Mutations in a nanobody designed against a DUF4286 protein

The target is a small DUF4286 domain-containing protein from Bacteroidota.

Target sequence: MILYNVTTSLDPEIEEQWVSFMRDTHIPEVMATGFFIKSQLCRLLNEEDNGVTYAAQYYCVSLNQLEEYQEVAAPALREAVEKHFSGRYASFRTMLEIVE

The binder is a nanobody, with this starting sequence: EVQLVESGGGLVQPGGSLRLSCAASGFTFSDYYMSWVRQAPGKGLEWIGRIDEGGSTNYNPSLKSLVTISRDNSKNTLYLQMNSLRAEDTATYYCARLGFIRLPGRRRKFLGTSYWGQGTTVTVSS

Folding the sequences together gives this model.
Amino acid sequence: MILYNVTTSLDPEIEEQWVSFMRDTHIPEVMATGFFIKSQLCRLLNEEDNGVTYAAQYYCVSLNQLEEYQEVAAPALREAVEKHFSGRYASFRTMLEIVE
Amino acid sequence: EVQLVESGGGLVQPGGSLRLSCAASGFTFSDYYMSWVRQAPGKGLEWIGRIDEGGSTNYNPSLKSLVTISRDNSKNTLYLQMNSLRAEDTATYYCARLGFIRLPGRRRKFLGTSYWGQGTTVTVSS
């Protein structure tokens, strides 16, 4: 099982709009691709710099499936976020293998 | 206008079975992959499975023994059969039209926005 983790740091002024977009539009679109079996949106509780940071987490059955997602669907889905929030966020992506 | 309307939700006892329906309109139903997705209260989305235009299915491995997806293209209807229901199966269940087509050489292309119904709620409780 692979955890695809997208950590996003936000301009605080867009937090509400970004969370609504993620919940109501973006995460549903990612899930509709069929590459991920589960998703969750988490807020980072460690606020060292008064930052606003979220982790969008997606579960994928294999690395091969995640690599296909990155190739065929991810560019369009990343562009959609950029069109809505250009200059107001930064994202960092990690691919984790679930060992338990 | 694309419309998907789920029905068949309700209260069911643990160990029970339930069949959900999704009525589709506003598009050529037989041309599209369809899927079921659920959301338990306070949880993220969980993908149940998909069915292609020819009736071939793919399931979430955790749910494969409990669910069956079928379609009736003559009635524009998608079905989800659920068996041996447990309290953790309490959720809102959504049907969705997928925005993918299959290309030669195992490629898929994202054609557009997926469409979702409003959901039907299933409560598993004694």
């Amino acid at each position: 099982m692979i955890l695809y983790n997208v950590t996003t740091s936000l301009d605080p002024e867009i937090e509400e709009q970004w969370v609504s977009f993620m919940r109501d539009t973006h995460i549903p679109e990612v899930m509709a691709t069929g590459f991920f079996i589960k998703s969750q949106l988490c807020r980072l509780l460690n606020e060292e710099d008064n930052g606003v940071t979220y982790a969008a987490q997606y579960y994928c059955v294999s690395l091969n499936q995640l690599e296909e997602y990155q190739e065929v669907a991810a560019p369009a889905l990343r562009e959609a976020v950029e069109k809505h929030f250009s200059g107001r966020y930064a994202s960092f992506r990690t691919m984790l293998e679930i060992v338990e | 206008e694309v419309q998907l309307v789920e029905s068949g939700g309700g209260l069911v006892q643990p160990g029970g079975s339930l069949r959900l329906s999704c009525a589709a309109s506003g598009f050529t139903f037989s041309d599209y992959y369809m899927s079921w997705v659920r959301q338990a209260p306070g949880k993220g989305l969980e993908w149940i499975g998909r069915i292609d235009e020819g009736g071939s299915t793919n399931y979430n491995p955790s749910l494969k023994s409990l669910v069956t997806i079928s379609r009736d293209n003559s009635k524009n209807t998608l079905y989800l059969q659920m068996n041996s229901l447990r309290a953790e199966d309490t959720a809102t269940y959504y049907c969705a039209r997928l925005g993918f087509i299959r290309l030669p050489g195992r490629r898929r292309k994202f054609l557009g926005t997926s469409y979702w119904g409003q959901g039907t709620t299933v409560t598993v409780s004694s």

The site on the target spans two helical stretches, I27 to T33 and E71 to A80. The first leads through a loop at G34 into a strand, I37 to S39. Much of the site is nonpolar, with acidic groups at E29, E71 and E79.

All structures here are computed, and the effect of each mutation is inferred from a predicted interface rather than measured. Residues are numbered sequentially along each chain, not by an antibody convention. Each variant is made from the best design so far.

(1) The combination of R50E in CDR2 with F100L and R108P in CDR3 ranks lower than the starting design. It reverses one positive charge, replaces another with a backbone-restricting proline and removes an aromatic ring. Neither sequence can be placed reliably on the target, so contacts cannot explain the difference. The starting design is retained.

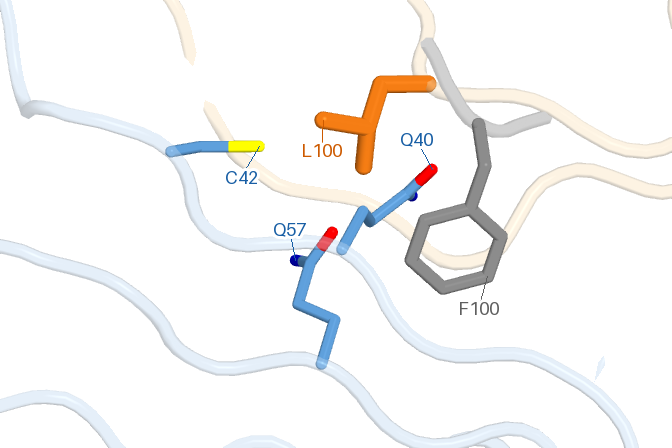
F100L near target Q40, C42 and Q57, with the old binder laid onto the new pose, the old side chain gray, the new one orange and target residues blue. Throughout, dashed lines are the polar contacts of just the one model drawn; some don't hold up in repeat predictions, and the text doesn't count them.

(2) Y33T, in CDR1, is predicted to be helpful and is carried forward. The nanobody now takes a well-defined position on the target, although its new threonine makes no consistent contact there. The benefit may be indirect: a smaller side chain could let neighboring binder residues approach the target, or allow the loops to settle differently.

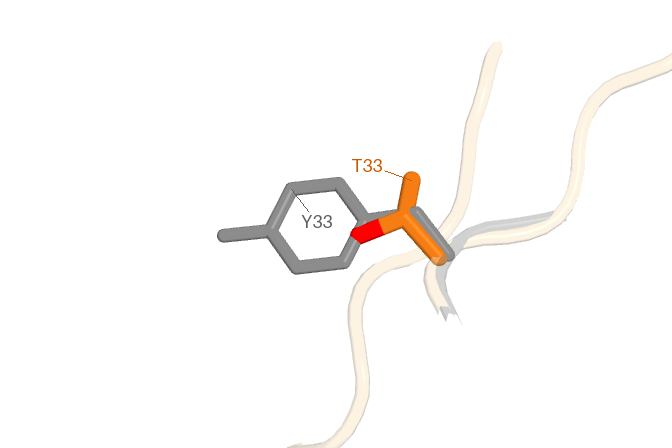
Y33T, with no target residue close enough to be drawn.

(3) F29I in CDR1, together with F110Y and G112F in CDR3, outperforms variant 2 in silico, and all three are kept. Binder position 29 has no regular partner before or after, and position 112 only grazes target E29 in both designs. Binder F110 lay against target T33, A73 and L77, with a main-chain hydrogen bond to V72; Y110 instead rests on target V72 and P75.

The nanobody also shifts. Its S35 gains a hydrogen bond to the backbone of target A32, and its V37 meets target M31 and A32, while hydrogen bonds from binder R50 to target G34 and from binder S114 to target E29 disappear. The new seating may explain the gain, but no single mutation can be credited.

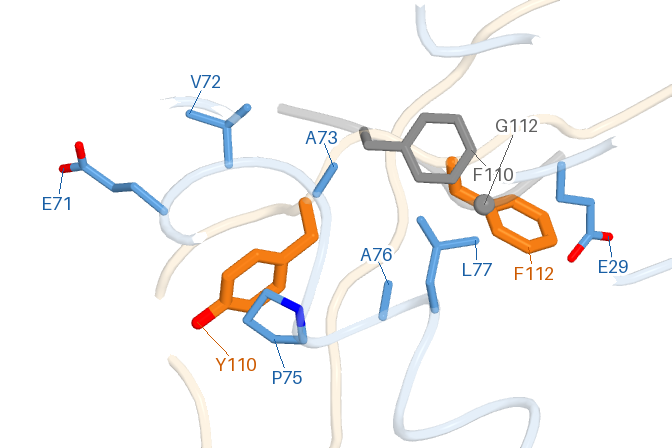
F110Y and G112F with target E29, E71, V72, A73, P75, A76 and L77.

(4) S35M, in CDR1, is strongly disfavored by the calculation, and variant 3 stands. The small serine hydrogen-bonds to the backbone of target A32, whereas with methionine the nanobody has no dependable placement. Methionine cannot donate that bond and is probably too long for so close an approach to the helix.

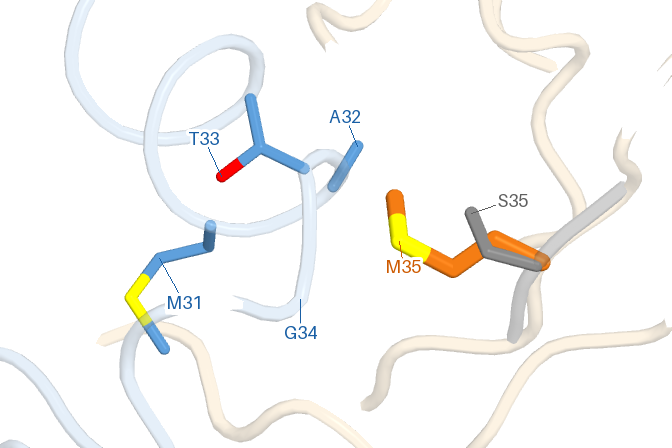
S35M laid onto the earlier design's pose, beside target M31, A32, T33 and G34.

(5) Y110H ranks lower than variant 3 and is dropped. Histidine preserves the CDR3 contacts with target V72 and P75 and adds a hydrogen bond to the backbone of E71. Elsewhere, however, binder V37 parts from target M31 and A32, and binder L103 from target E79. The added bond apparently does not repay the lost packing.

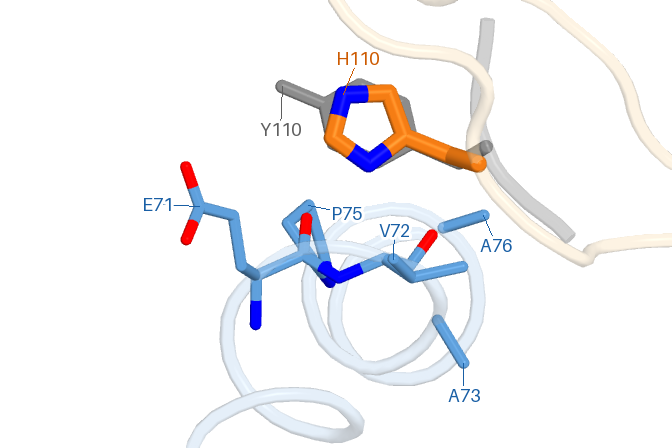
Y110H with target E71, V72, A73, P75 and A76.

(6) R50F, in CDR2, is computed to be highly unfavorable and is rejected. The arginine donates a hydrogen bond to the backbone of target T33, at the end of a helix, where exposed carbonyl groups commonly suit a positive donor. Phenylalanine offers neither charge nor donor, which may explain why the variant finds no clear binding mode.

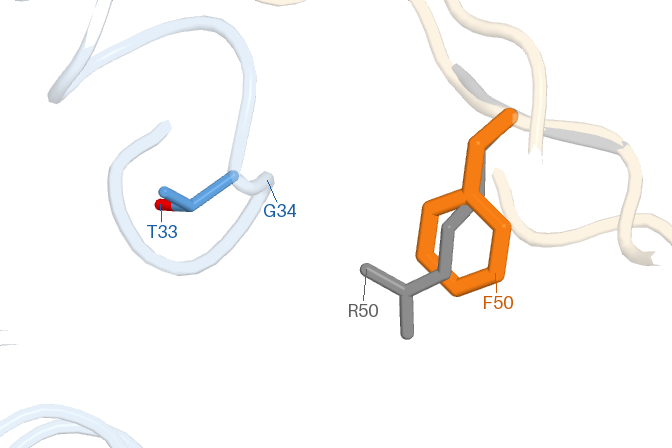
R50F laid onto the earlier design's pose, beside target T33 and G34.

(7) Y110R ranks far lower than variant 3, so tyrosine stays. Its ring lies against the nonpolar target residues V72 and P75, while with arginine the arrangement of the complex becomes uncertain. Taken with the histidine result, this suggests that the patch prefers a broad, mostly nonpolar ring to a more polar or charged group.

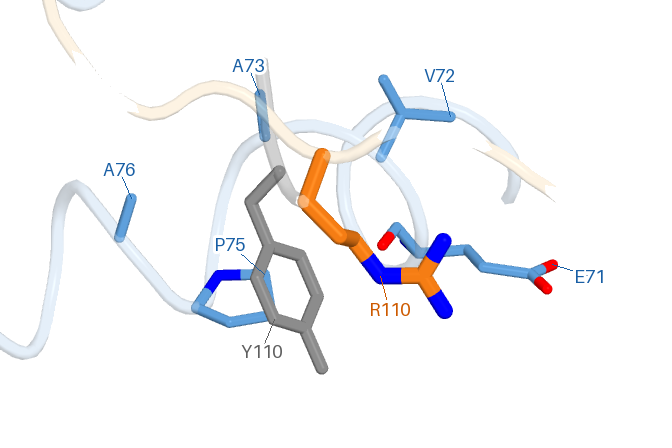
Y110R with target E71, V72, A73, P75 and A76.

(8) The CDR3 pair F100Y and R107S is favored by the calculation and gives the best design so far. One mutation adds a hydroxyl to a ring, and the other removes a long, positive side chain. Neither position holds a lasting target contact before or after, so the gain is unexplained and cannot be assigned to either alone.

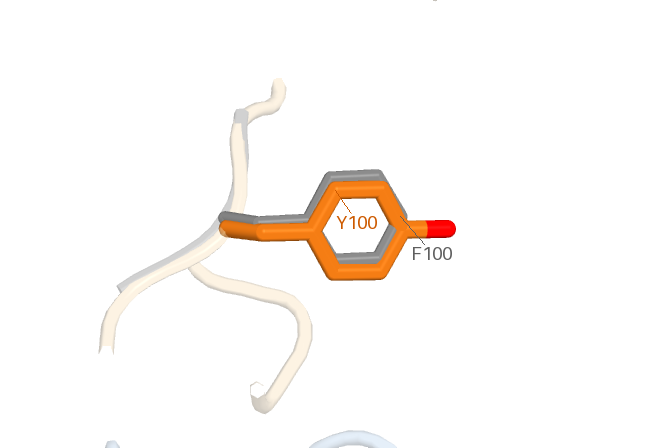
F100Y, with no target residue near enough to show.

(9) G99D, also in CDR3, ranks higher than variant 8 and is adopted. Neither glycine nor aspartate engages the target consistently, but nearby binder I101 now packs against target A76. Replacing a flexible glycine may restrict the loop to a shape that presents the isoleucine to the helix.

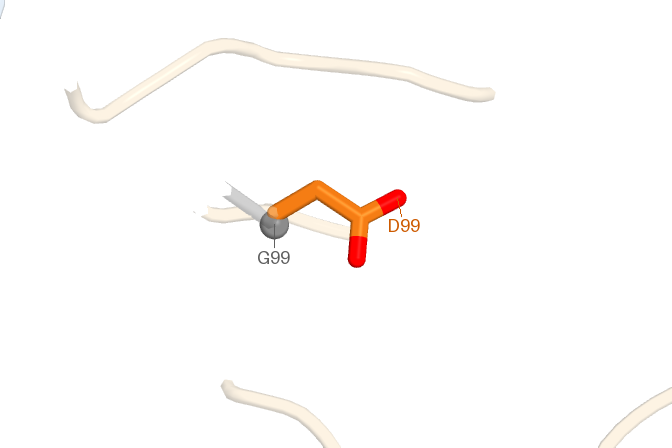
G99D, with no target residue within drawing distance.

(10) R108V is predicted to be very harmful, and variant 9 remains the best design so far. This CDR3 arginine forms a salt bridge with target E71. Valine, short and uncharged, finds no regular partner on the target, so loss of the charge pair is the likely cause.

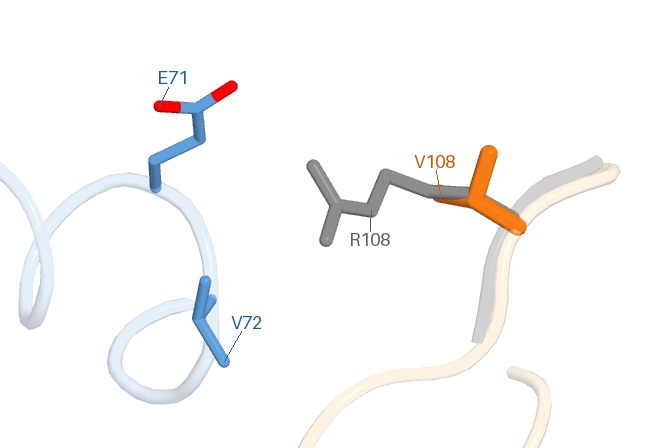
R108V with target E71 and V72.

(11) E53Y, in CDR2, is predicted to be harmless, ranking about level with variant 9, and is not carried forward. Neither side chain keeps in contact with the target. That fits the tolerance of so large a chemical change, from an acid to an aromatic ring.

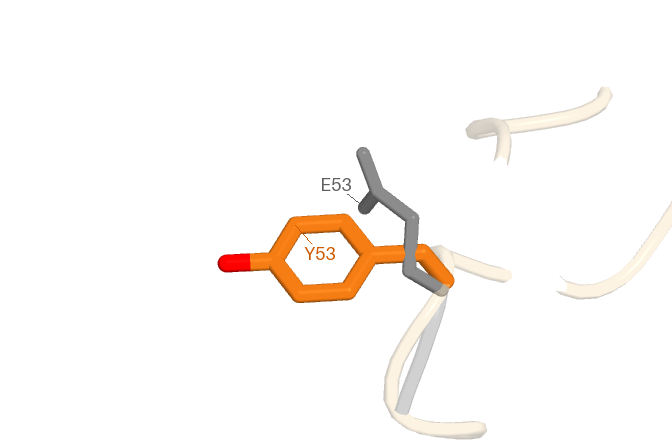
E53Y, with no target residue close enough to appear.

(12) L111F, in CDR3, greatly underperforms variant 9 in silico and is discarded. The leucine bridges both helices, touching target T33, V72 and A73, while its backbone hydrogen-bonds to that of V72. With phenylalanine, no reliable docking emerges. Both side chains are hydrophobic, so the difficulty is probably the size and rigidity of the ring.

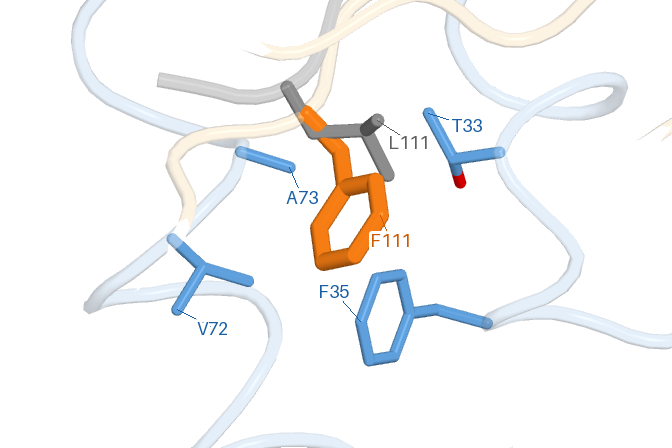
L111F with target T33, F35, V72 and A73.

(13) R50Q is strongly disfavored relative to variant 9, and arginine is retained. Where the arginine bonded to the backbone of target T33, the glutamine variant lacks a well-defined position altogether. Glutamine can donate hydrogen bonds, unlike the phenylalanine tried earlier, so arginine's reach or charge seems to matter as well.

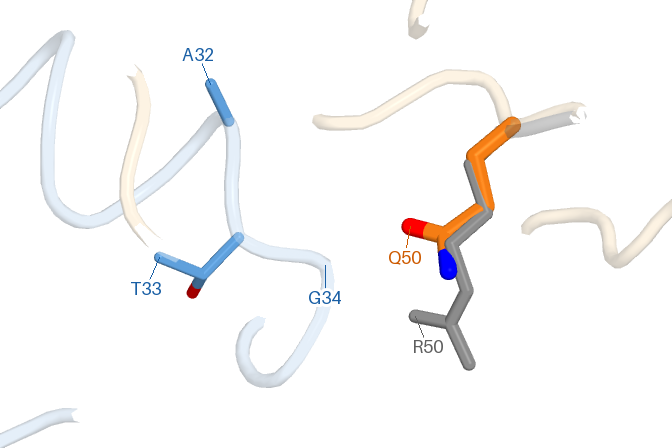
R50Q laid onto the earlier design's pose, beside target A32, T33 and G34.

(14) A96V, at the base of CDR3, ranks far lower than variant 9 and is set aside. Both alanine and valine only brush target A32, but their neighbors change. Binder S35 loses its hydrogen bond and packing with target A32, and binder V37 loses target M31. The extra bulk plausibly props this face of the nanobody away from the helix.

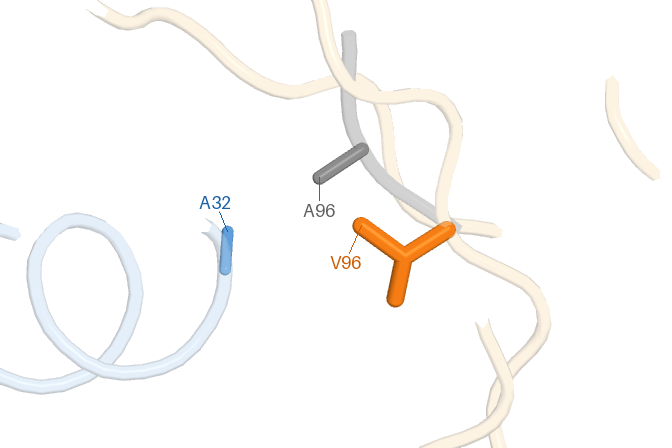
A96V with target A32.

(15) S35R is computed to be very unfavorable, leaving variant 9 in place. The serine both nestles against target A32 and bonds to its backbone; with arginine, no trustworthy complex is predicted. Since a long hydrogen-bond donor fares poorly, as nonpolar methionine did, lack of room is the simplest explanation for both.

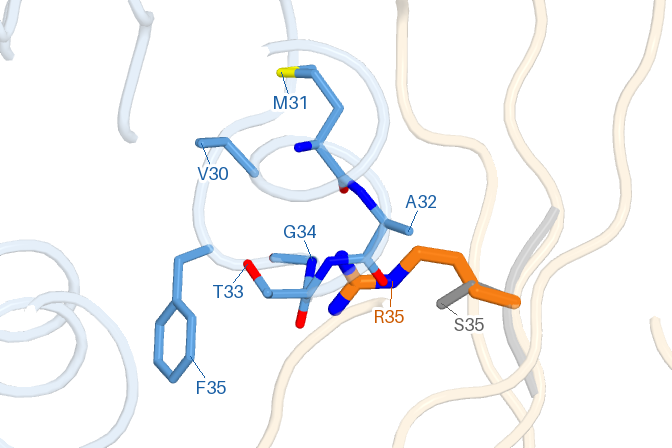
S35R laid onto the earlier design's pose, beside target V30 through F35.

(16) F112A is computed to be neutral relative to variant 9 and is not adopted. In the best design so far, this CDR3 ring lies against target E29, A76, L77 and A80, whereas alanine merely skims A76. The contacts do not explain this tolerance, and they show that a well-packed side chain can be dispensable in the prediction.

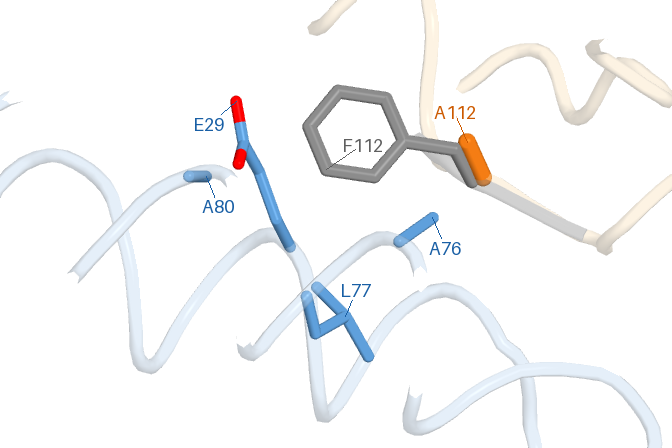
F112A with target E29, A76, L77 and A80.

(17) I101L, in CDR3, underperforms variant 9 in silico and is not kept. Both isomers touch target A76, but with leucine, binder R108 gains packing against target V72 while binder F112 leaves target E29, A76 and L77. Altered branching may rearrange the loop. Because F112A was tolerated, the lost phenylalanine contacts alone are unlikely to account for the decline.

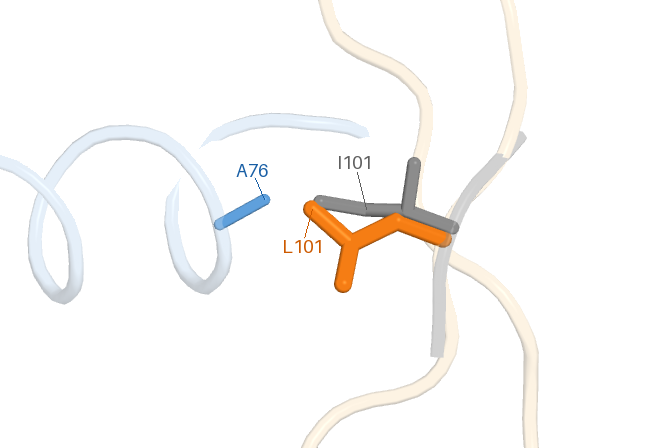
I101L with target A76.

The best design overall is variant 9, which ranks far higher than the start and carries F29I, Y33T, G99D, F100Y, R107S, F110Y and G112F.

Final sequence: EVQLVESGGGLVQPGGSLRLSCAASGFTISDYTMSWVRQAPGKGLEWIGRIDEGGSTNYNPSLKSLVTISRDNSKNTLYLQMNSLRAEDTATYYCARLDYIRLPGRSRKYLFTSYWGQGTTVTVSS

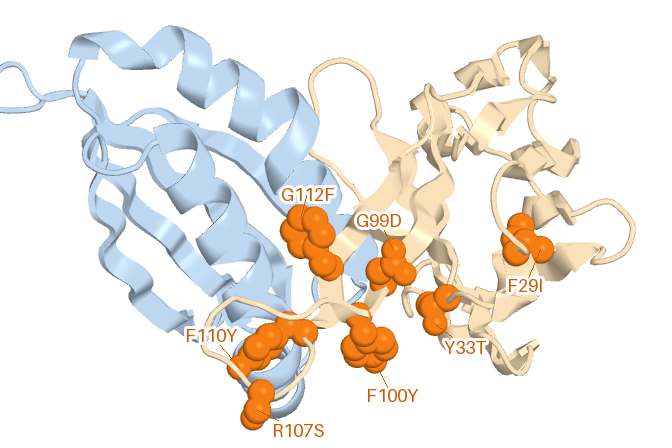
The final complex, with the target pale blue, the binder pale orange and side chains that differ from the start as orange spheres.

The predictions favor a binder that sits very close to the helix end around target A32 and T33. This calls for small residues at binder positions 35 and 96, serine and alanine here, and an arginine at 50 to reach the target backbone. The framework extends the modelled interface: binder V37, L45, W47 and W116 together cover target I27, P28, M31 and A32, while binder L45 and W47 form main-chain hydrogen bonds with target S39 and I37. These framework positions were not varied, so their importance is untested.

Along the other helix, the predictions favor a CDR3 with arginine at 108 to pair with target E71, tyrosine at 110 against target P75, leucine at 111 between the helices and isoleucine at 101 on target A76. They also prefer threonine at binder 33 and aspartate at 99, probably for indirect reasons, and tolerate the substitutions tried at 53 and 112. They disfavor added bulk at binder 35, 96 or 111, loss of the arginine at 50 or 108, histidine or arginine at 110, and leucine at 101.